A nanobody against a cyanobacterial IS200-like transposase domain

The starting design was a 117-residue nanobody lying across a helix and a C-terminal segment of its target, a transposase IS200-like domain-containing protein from Cyanophyceae. All structures and binding effects here are model predictions, and experiments might show otherwise.

The target sequence: MQKPKLKIFQRRLPHWELDGAVYFITFNTWEKLELSLEAREIVFNSCLFFDKNRYRIFVLVVMTNHVHLLIQPLLKSENEFWSLSNIMKSIKGYSAKQIPKVMKHLGTVWQDERYDRIIRNDEEFQQYWEYLRQNPVKAGLSSSPENYPFFWQLPE

The starting nanobody: QVQLQESGGGLVQAGGSLRLSCKASGISSRFEFNTWYRQAPGKERELVALINWYGQSVTVDSVKGRFTISRDNVQNTVYLEMNNLKPEDTAVYYCNAFSSSERDYYWGQGTQVTVSS

Computed backbone of the complex, before any changes:
Amino acid sequence: MQKPKLKIFQRRLPHWELDGAVYFITFNTWEKLELSLEAREIVFNSCLFFDKNRYRIFVLVVMTNHVHLLIQPLLKSENEFWSLSNIMKSIKGYSAKQIPKVMKHLGTVWQDERYDRIIRNDEEFQQYWEYLRQNPVKAGLSSSPENYPFFWQLPE
Amino acid sequence: QVQLQESGGGLVQAGGSLRLSCKASGISSRFEFNTWYRQAPGKERELVALINWYGQSVTVDSVKGRFTISRDNVQNTVYLEMNNLKPEDTAVYYCNAFSSSERDYYWGQGTQVTVSS
């Protein structure tokens, strides 16, 4: 039986006006703190905690000292989307409380600043998706994208 | 609801093998991760292996090549196959799961593994 594999297939950017913008986001640990396996699981789960409620995640990868997301804020009310700032506070807040406990780490977990960029078209969406998918391989954390457990993509 | 039950522990001679099982009941959701931890007497609980829903897994260096984590999504069961067991593997082994839809973590009660020299 052939094992499931992460396939590159043509993904289309959601209709922006009706569904909100899609963002590529990177956020980093403070002073390059290296996240343990348990810490990476906590971060991964923190990202998915409000998935399909406050935002929709398309692609997520948790690296040893940074996280990449393709994410779309959802409606908070009739005319207002959840802000990136509130989304990031939710994701960082829980993990910032838990990671010091599991790693016996004193001090700050996350840098305050993040990188974000609006995804403008289908070509960019596919480029960033493949970038996230290949990130663990390029970093030497996995032999193939299929073997890295802290990678997630929205099912078809 | 959701309950996790470990089984398959016991007493084994060094060099031997055991297969631990973690069966989930009361489930209406999937688990994003399933994880095995162990706790030896007088020591803190430590992560041993984890596996995601798609079967992608990792083990810690101290058991790499000796332990294998796997899952059966039809049976809602996660396994830890332990080979070439050593006395330092003696511990209570716990399974743990995270469900994003339930927004919660679940723990089993643990199963004892004792490796005699």
């Amino acid at each position: 039986m052939q094992k499931p594999k992460l396939k590159i297939f043509q993904r289309r950017l959601p209709h922006w006006e009706l569904d909100g913008a899609v963002y590529f986001i990177t956020f980093n640990t403070w002073e390059k703190l290296e996240l343990s396996l348990e810490a990476r699981e906590i971060v991964f789960n923190s990202c998915l905690f409000f998935d399909k409620n406050r935002y929709r995640i398309f692609v997520l990868v948790v690296m040893t000292n940074h996280v990449h997301l393709l994410i779309q804020p959802l409606l908070k009310s009739e005319n207002e989307f959840w802000s990136l700032s509130n989304i990031m506070k939710s994701i960082k807040g829980y993990s910032a409380k838990q990671i010091p406990k599991v790693m016996k780490h004193l001090g700050t977990v996350w840098q305050d600043e993040r990188y974000d960029r609006i995804i403008r078209n289908d070509e960019e969406f596919q480029q960033y998706w493949e970038y996230l998918r290949q990130n663990p391989v390029k970093a030497g954390l996995s032999s193939s994208p299929e073997n890295y457990p802290f990678f997630w993509q929205l099912p078809e | 609801q959701v309950q996790l039950q470990e089984s398959g522990g016991g007493l084994v001679q060094a060099g031997g093998s055991l297969r631990l099982s973690c069966k989930a009941s009361g489930i209406s959701s999937r688990f994003e991760f399933n994880t095995w931890y162990r706790q030896a007497p007088g020591k803190e609980r430590e992560l041993v292996a984890l596996i995601n829903w798609y079967g992608q897994s990792v083990t810690v260096d101290s058991v790499k090549g000796r332990f294998t984590i796997s899952r059966d999504n039809v049976q809602n069961t996660v396994y830890l196959e332990m080979n070439n067991l050593k006395p330092e593997d003696t511990a209570v082994y716990y399974c743990n799961a995270f469900s994003s839809s339930e927004r919660d973590y679940y723990w089993g009660q643990g199963t004892q593994v004792t490796v005699s020299s």

Numbering runs sequentially along each chain, not by an antibody scheme. In CDR1, binder F33 sat against target E41, F44, P149 and F150. CDR2 reached the target's E146–F150 stretch, CDR3 covered target N45 and L48–F50, and framework Y37 hydrogen-bonded to target E38. Every substitution was in the binder.

The first trial was E32D/S57A/T59M. Binder E32 had rested on target L48, S57 had grazed target P149, and T59 had no lasting contact. The predicted binding verdict was favorable, and this became the current lead. D32 kept L48, neither A57 nor M59 engaged the target, and binder R45 gained a salt bridge to target E38. That bridge may have helped, but no single substitution could be credited.

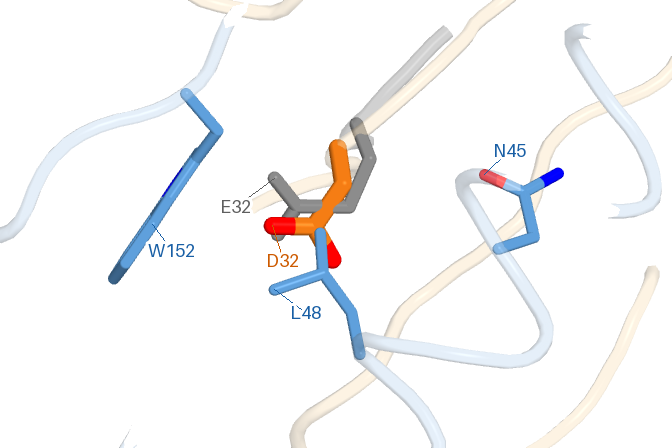
E32D near target N45, L48 and W152, with the old side chain gray, the new one orange and target residues blue. Dashes in these pictures mark polar contacts in a single prediction; the text counts only contacts that most of the models share.

Next came W53Y, at a CDR2 tryptophan with no persistent contact. Checked in silico, it looked like a wash, and W53 stayed. The tyrosine also stood clear of the target. Binder Y54 gained a hydrogen bond to the backbone of target Q153 while the R45 salt bridge disappeared, perhaps an even trade.

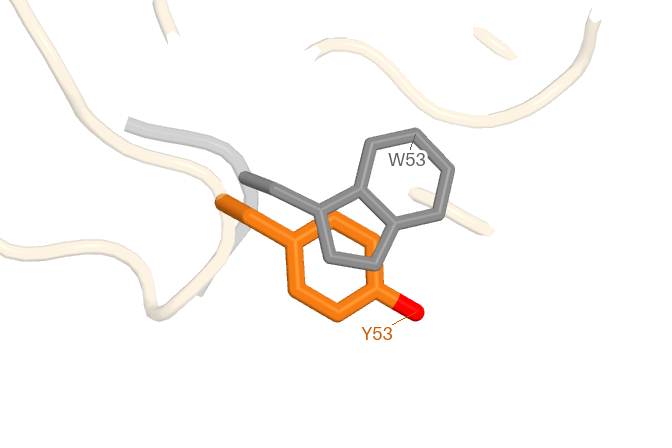
W53Y, with no target residue close enough to draw.

F33L/Y54S/F98G changed three aromatics. F33 lay in its patch around target F44 and F150, Y54 skimmed target W152, Q153 and P155, and CDR3's F98 covered target N45 and F49. According to the prediction, the variant was far worse at holding the target, and it was dropped. It could not be placed reliably. Losing so much nonpolar surface at once was a plausible cause.

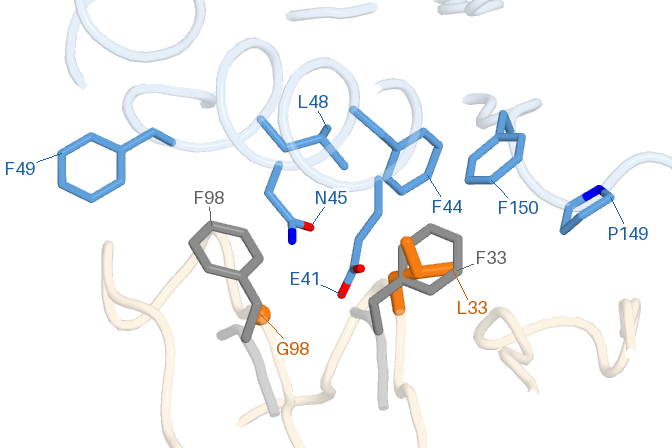
F33L and F98G with target E41, F44, N45, L48, F49, P149 and F150.

F33M/V58A altered that same phenylalanine and a CDR2 valine touching target L37 and P149. Following these substitutions, the nanobody was predicted to bind more strongly, and it became the current lead. Both positions let go of P149, M33 keeping E41, F44 and F150, and A58 keeping L37. Binder Y37 moved its hydrogen bond from target E38 to E41, and Y54 bonded to the Q153 backbone. Flexible methionine and smaller alanine may together have let the surfaces settle better.

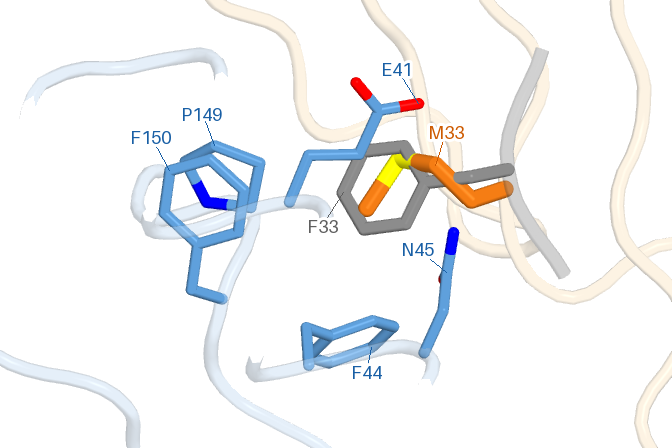
F33M with target E41, F44, N45, P149 and F150.

S100V replaced a CDR3 serine resting on target L48. The computed verdict was destabilizing for binding, so serine stayed. Valine touched target L48, D51 and W152, but binder D32 lost L48 and Y54 lost its backbone bond. The branched side chain probably crowded its neighbors, and it put nonpolar bulk beside a carboxylate.

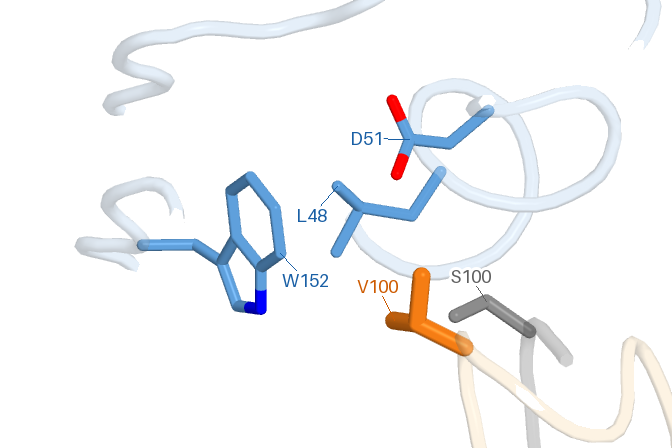
S100V with target L48, D51 and W152.

In A57Y/F98T/Y105E, A57 had brushed target N147 and P149, F98 had spanned target N45, L48 and F49, and Y105 had leaned on N45. The set was expected to lower affinity greatly and was discarded. Y57 stayed peripheral and E105 lost contact. T98 hydrogen-bonded to N45 but gave up L48 and F49, suggesting that a polar bond could not replace the ring's coverage.

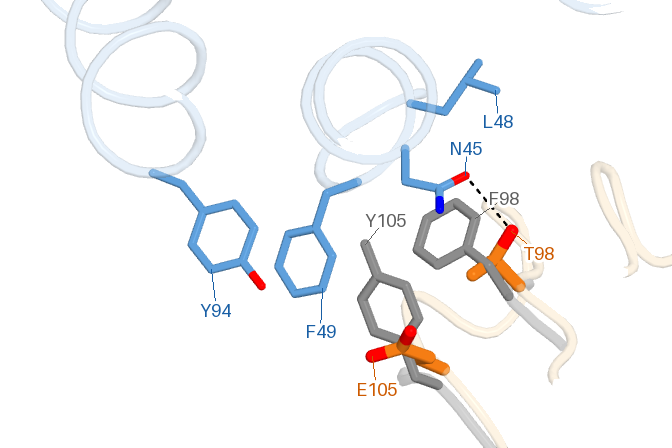
F98T and Y105E with target N45, L48, F49 and Y94.

M59T restored the original residue where methionine just reached target L37. The predicted verdict was neutral, and the current lead stood. Threonine made the same glancing contact, so methionine seemed to add little here.

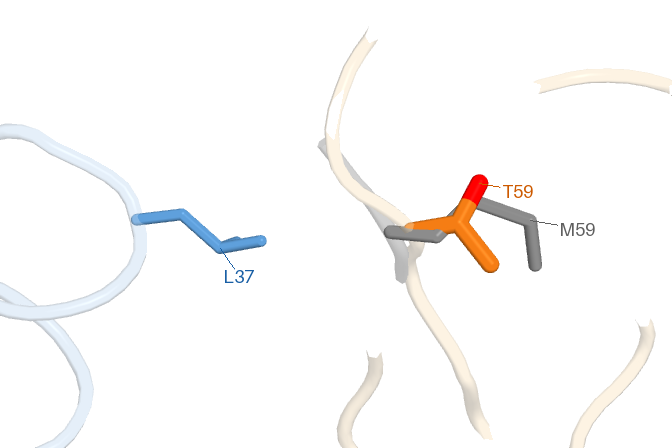
M59T beside target L37.

Q56G removed a CDR2 side chain that lay along target E146–P149 and hydrogen-bonded to the E146 backbone. In silico it looked like an upgrade, and it became the current lead. Glycine only skimmed that stretch, but binder N52 gained a hydrogen bond to the backbone of target Y148 and contact with P149. Removing the glutamine, or freeing the backbone, probably let N52 seat better.

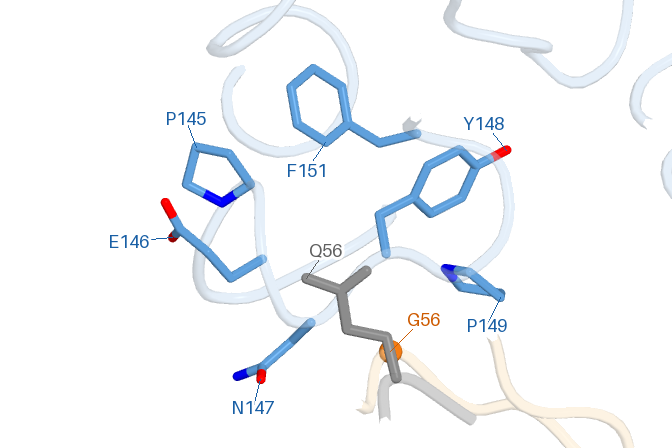
Q56G with target P145, E146, N147, Y148, P149 and F151.

Then came L50V/N52K/Y105G. L50 touched target E41, P149 and F150, N52 bonded to the backbone of target Y148, P149 and F151, and Y105 met target N45. According to the prediction, the variant held the target less well, and it was set aside. V50 kept its partners, G105 had none, and K52 traded the P149 bond for one to E146. Binder D32 and Y54 lost their bonds to target W152 and Q153. Lysine may have fitted less neatly than asparagine's compact amide, though it was not tested alone.

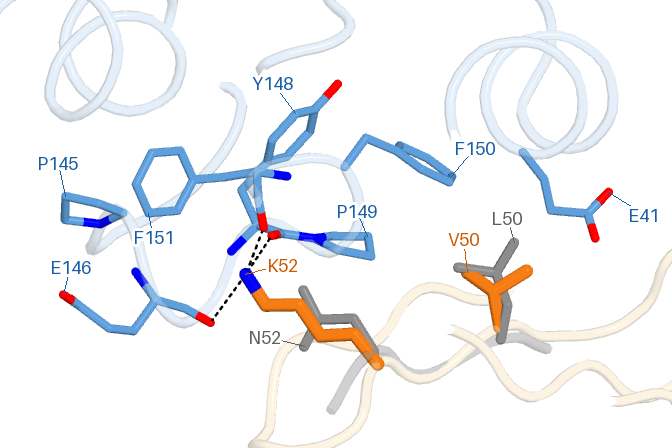
N52K and L50V with target E41, P145, E146, Y148, P149, F150 and F151.

D32E/M59T/Y105D changed the aspartate that touched target L48 and bonded to W152, the methionine near target L37, and the tyrosine on target N45. Afterward, the nanobody was predicted to bind about as strongly as before, leaving the current lead in place. E32 lay against L48 and W152 without the bond, T59 stayed marginal, and D105 lost contact. Position 32 apparently accepted either acid.

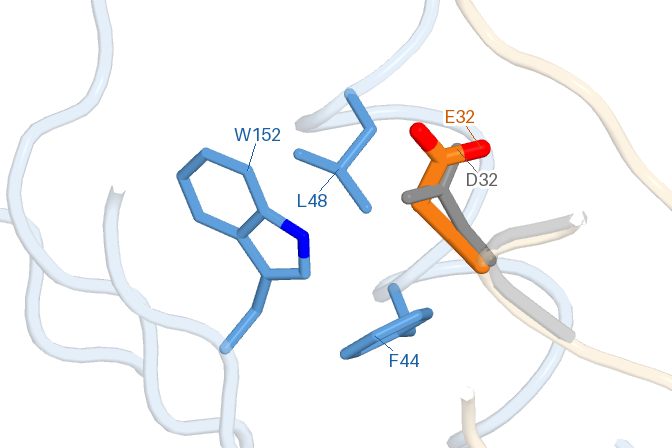
D32E with target F44, L48 and W152.

In G56E/A57P/F98I, the glycine and alanine had skimmed the target loop around N147 and P149, while F98 covered target N45, L48 and F49. The modelled effect on binding was destabilizing, and the set was dropped. E56 formed a salt bridge with target K3 and P57 grazed P149, but binder N52 lost its Y148 bond and I98 kept only N45. Those losses plausibly outweighed the new charge pair.

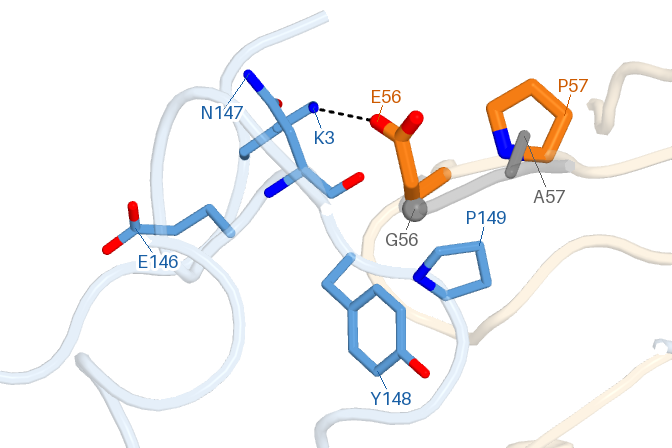
G56E and A57P with target K3, E146, N147, Y148 and P149.

M33T/L50Y replaced neighbors on target F150, with M33 also touching target F44 and L50 touching E41 and P149. The pair was expected to lower affinity and was not kept. T33 bonded to target N45 but left F150, and Y50 added a bond to the P149 backbone. Binder D32 and N52 lost their bonds to W152 and Y148. Threonine may have been too short, or tyrosine too bulky.

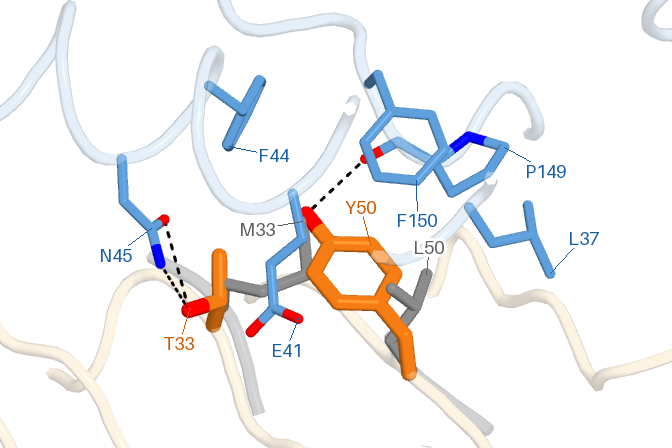
L50Y and M33T with target L37, E41, F44, N45, P149 and F150.

M33K/N52D/G56S changed the methionine on target F44 and F150, the asparagine bonded to the target backbone, and the glycine beside target E146–P149. The predicted verdict was strongly unfavorable, and the current lead remained. No trustworthy binding arrangement emerged. Lysine would bring charge to an aromatic patch, and aspartate cannot donate side-chain hydrogen bonds to carbonyls, so either could have contributed.

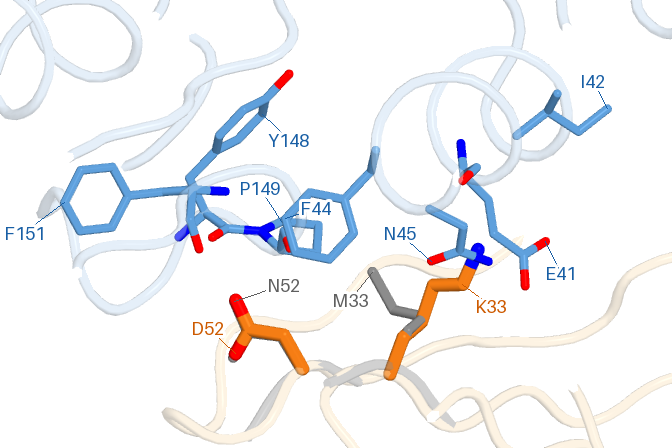
M33K and N52D laid onto the earlier design's pose, with target E41, I42, F44, N45, Y148, P149 and F151.

R30G/F98V changed a CDR1 arginine grazing target W152, Q153 and P155, and the ring over target N45, L48 and F49. Checked in silico, it looked like a downgrade and was discarded. G30 made no contact and V98 reached only N45. Lost coverage of L48 and F49 again seemed the likelier cause, although F98 was never changed alone.

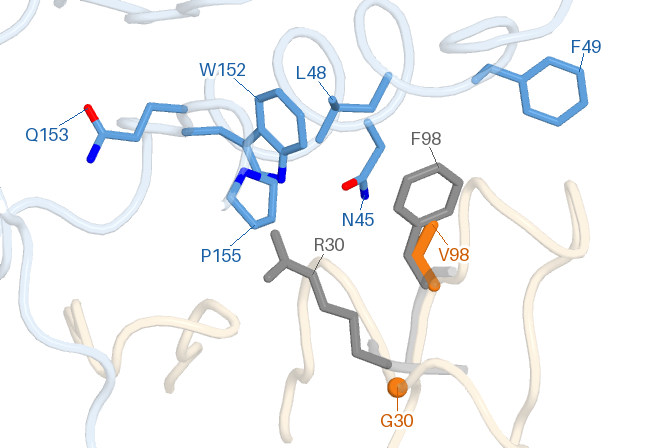
F98V and R30G with target N45, L48, F49, W152, Q153 and P155.

M59L returned to the methionine at the edge of target L37. According to the prediction, the binder was no better or worse at holding the target, so M59 stayed. Leucine touched L37 just as lightly, as threonine had.

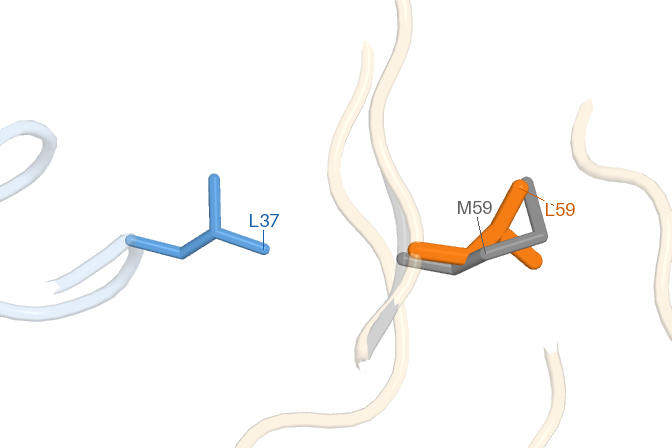
M59L beside target L37.

D104E lengthened a CDR3 acid that had no sustained contact. Following it, predicted binding was about as strong as before, and it was not adopted. Glutamate also missed the target, which probably explained the indifference.

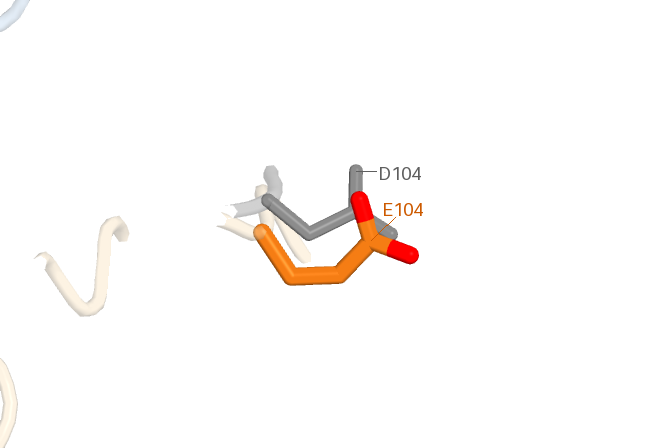
D104E, with no target residue near enough to show.

A57D replaced the alanine brushing target N147 and P149. The computed verdict was neutral for binding, and alanine stayed. D57 formed a hydrogen bond with N147, but between backbones, so its carboxylate seemingly contributed little.

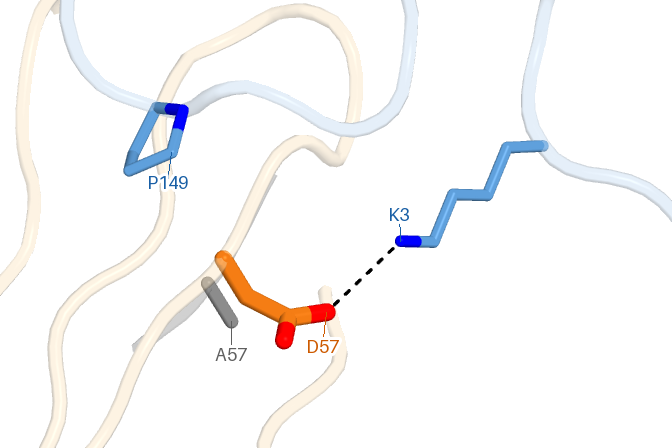
A57D with target K3 and P149.

Y105T replaced the CDR3 tyrosine leaning on target N45. It was expected to leave affinity intact, and the current lead was unchanged. Threonine lost the contact, while binder A58 picked up target P149. The ring appeared dispensable, pointing to the other substitutions in the weaker variants that had also removed it.

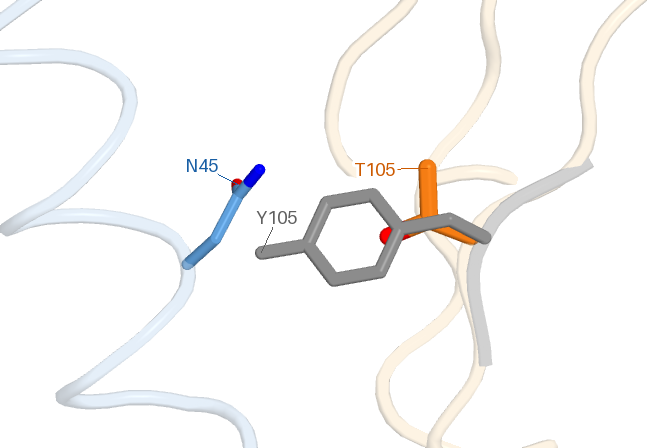
Y105T beside target N45.

The best design overall therefore carried E32D/F33M/Q56G/S57A/V58A/T59M. Its predicted binding was far better than the start's, and its interface was modelled with confidence.

The final nanobody: QVQLQESGGGLVQAGGSLRLSCKASGISSRFDMNTWYRQAPGKERELVALINWYGGAAMVDSVKGRFTISRDNVQNTVYLEMNNLKPEDTAVYYCNAFSSSERDYYWGQGTQVTVSS

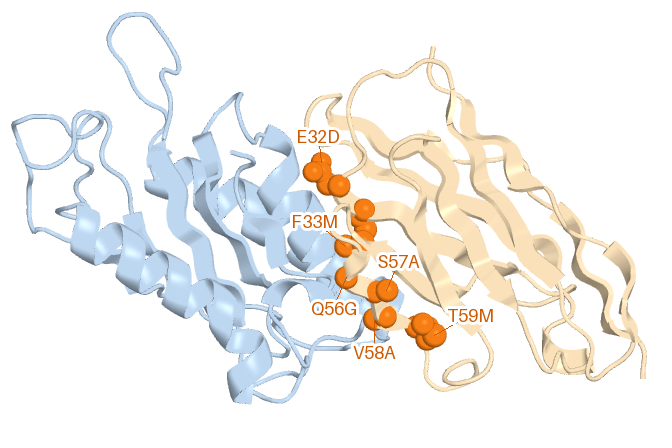
The final complex, with the target pale blue, the binder pale orange and side chains that differ from the start as orange spheres.

What did this target want? The predictions favored nonpolar cover for its hydrophobic patches: methionine at binder position 33 on target F44 and F150, leucine at 50 on P149 and F150, and phenylalanine at 98 across N45, L48 and F49. They favored asparagine at 52 to bond with the target's Y148–F151 backbone, with room from glycine at 56, and small residues at 58 and 100. Binder T35 and Y37 supplied hydrogen bonds to target E41, and Y54 to the Q153 backbone. Positions 53, 57, 59, 104 and 105 tolerated the single substitutions tried.

The predictions argued against valine at 100 and, from combined substitutions only, against shrinking F98, putting short or charged residues at 33, or charging position 52. New hydrogen bonds and salt bridges did not appear to pay when they came at the expense of that nonpolar cover or N52's hold on the target backbone.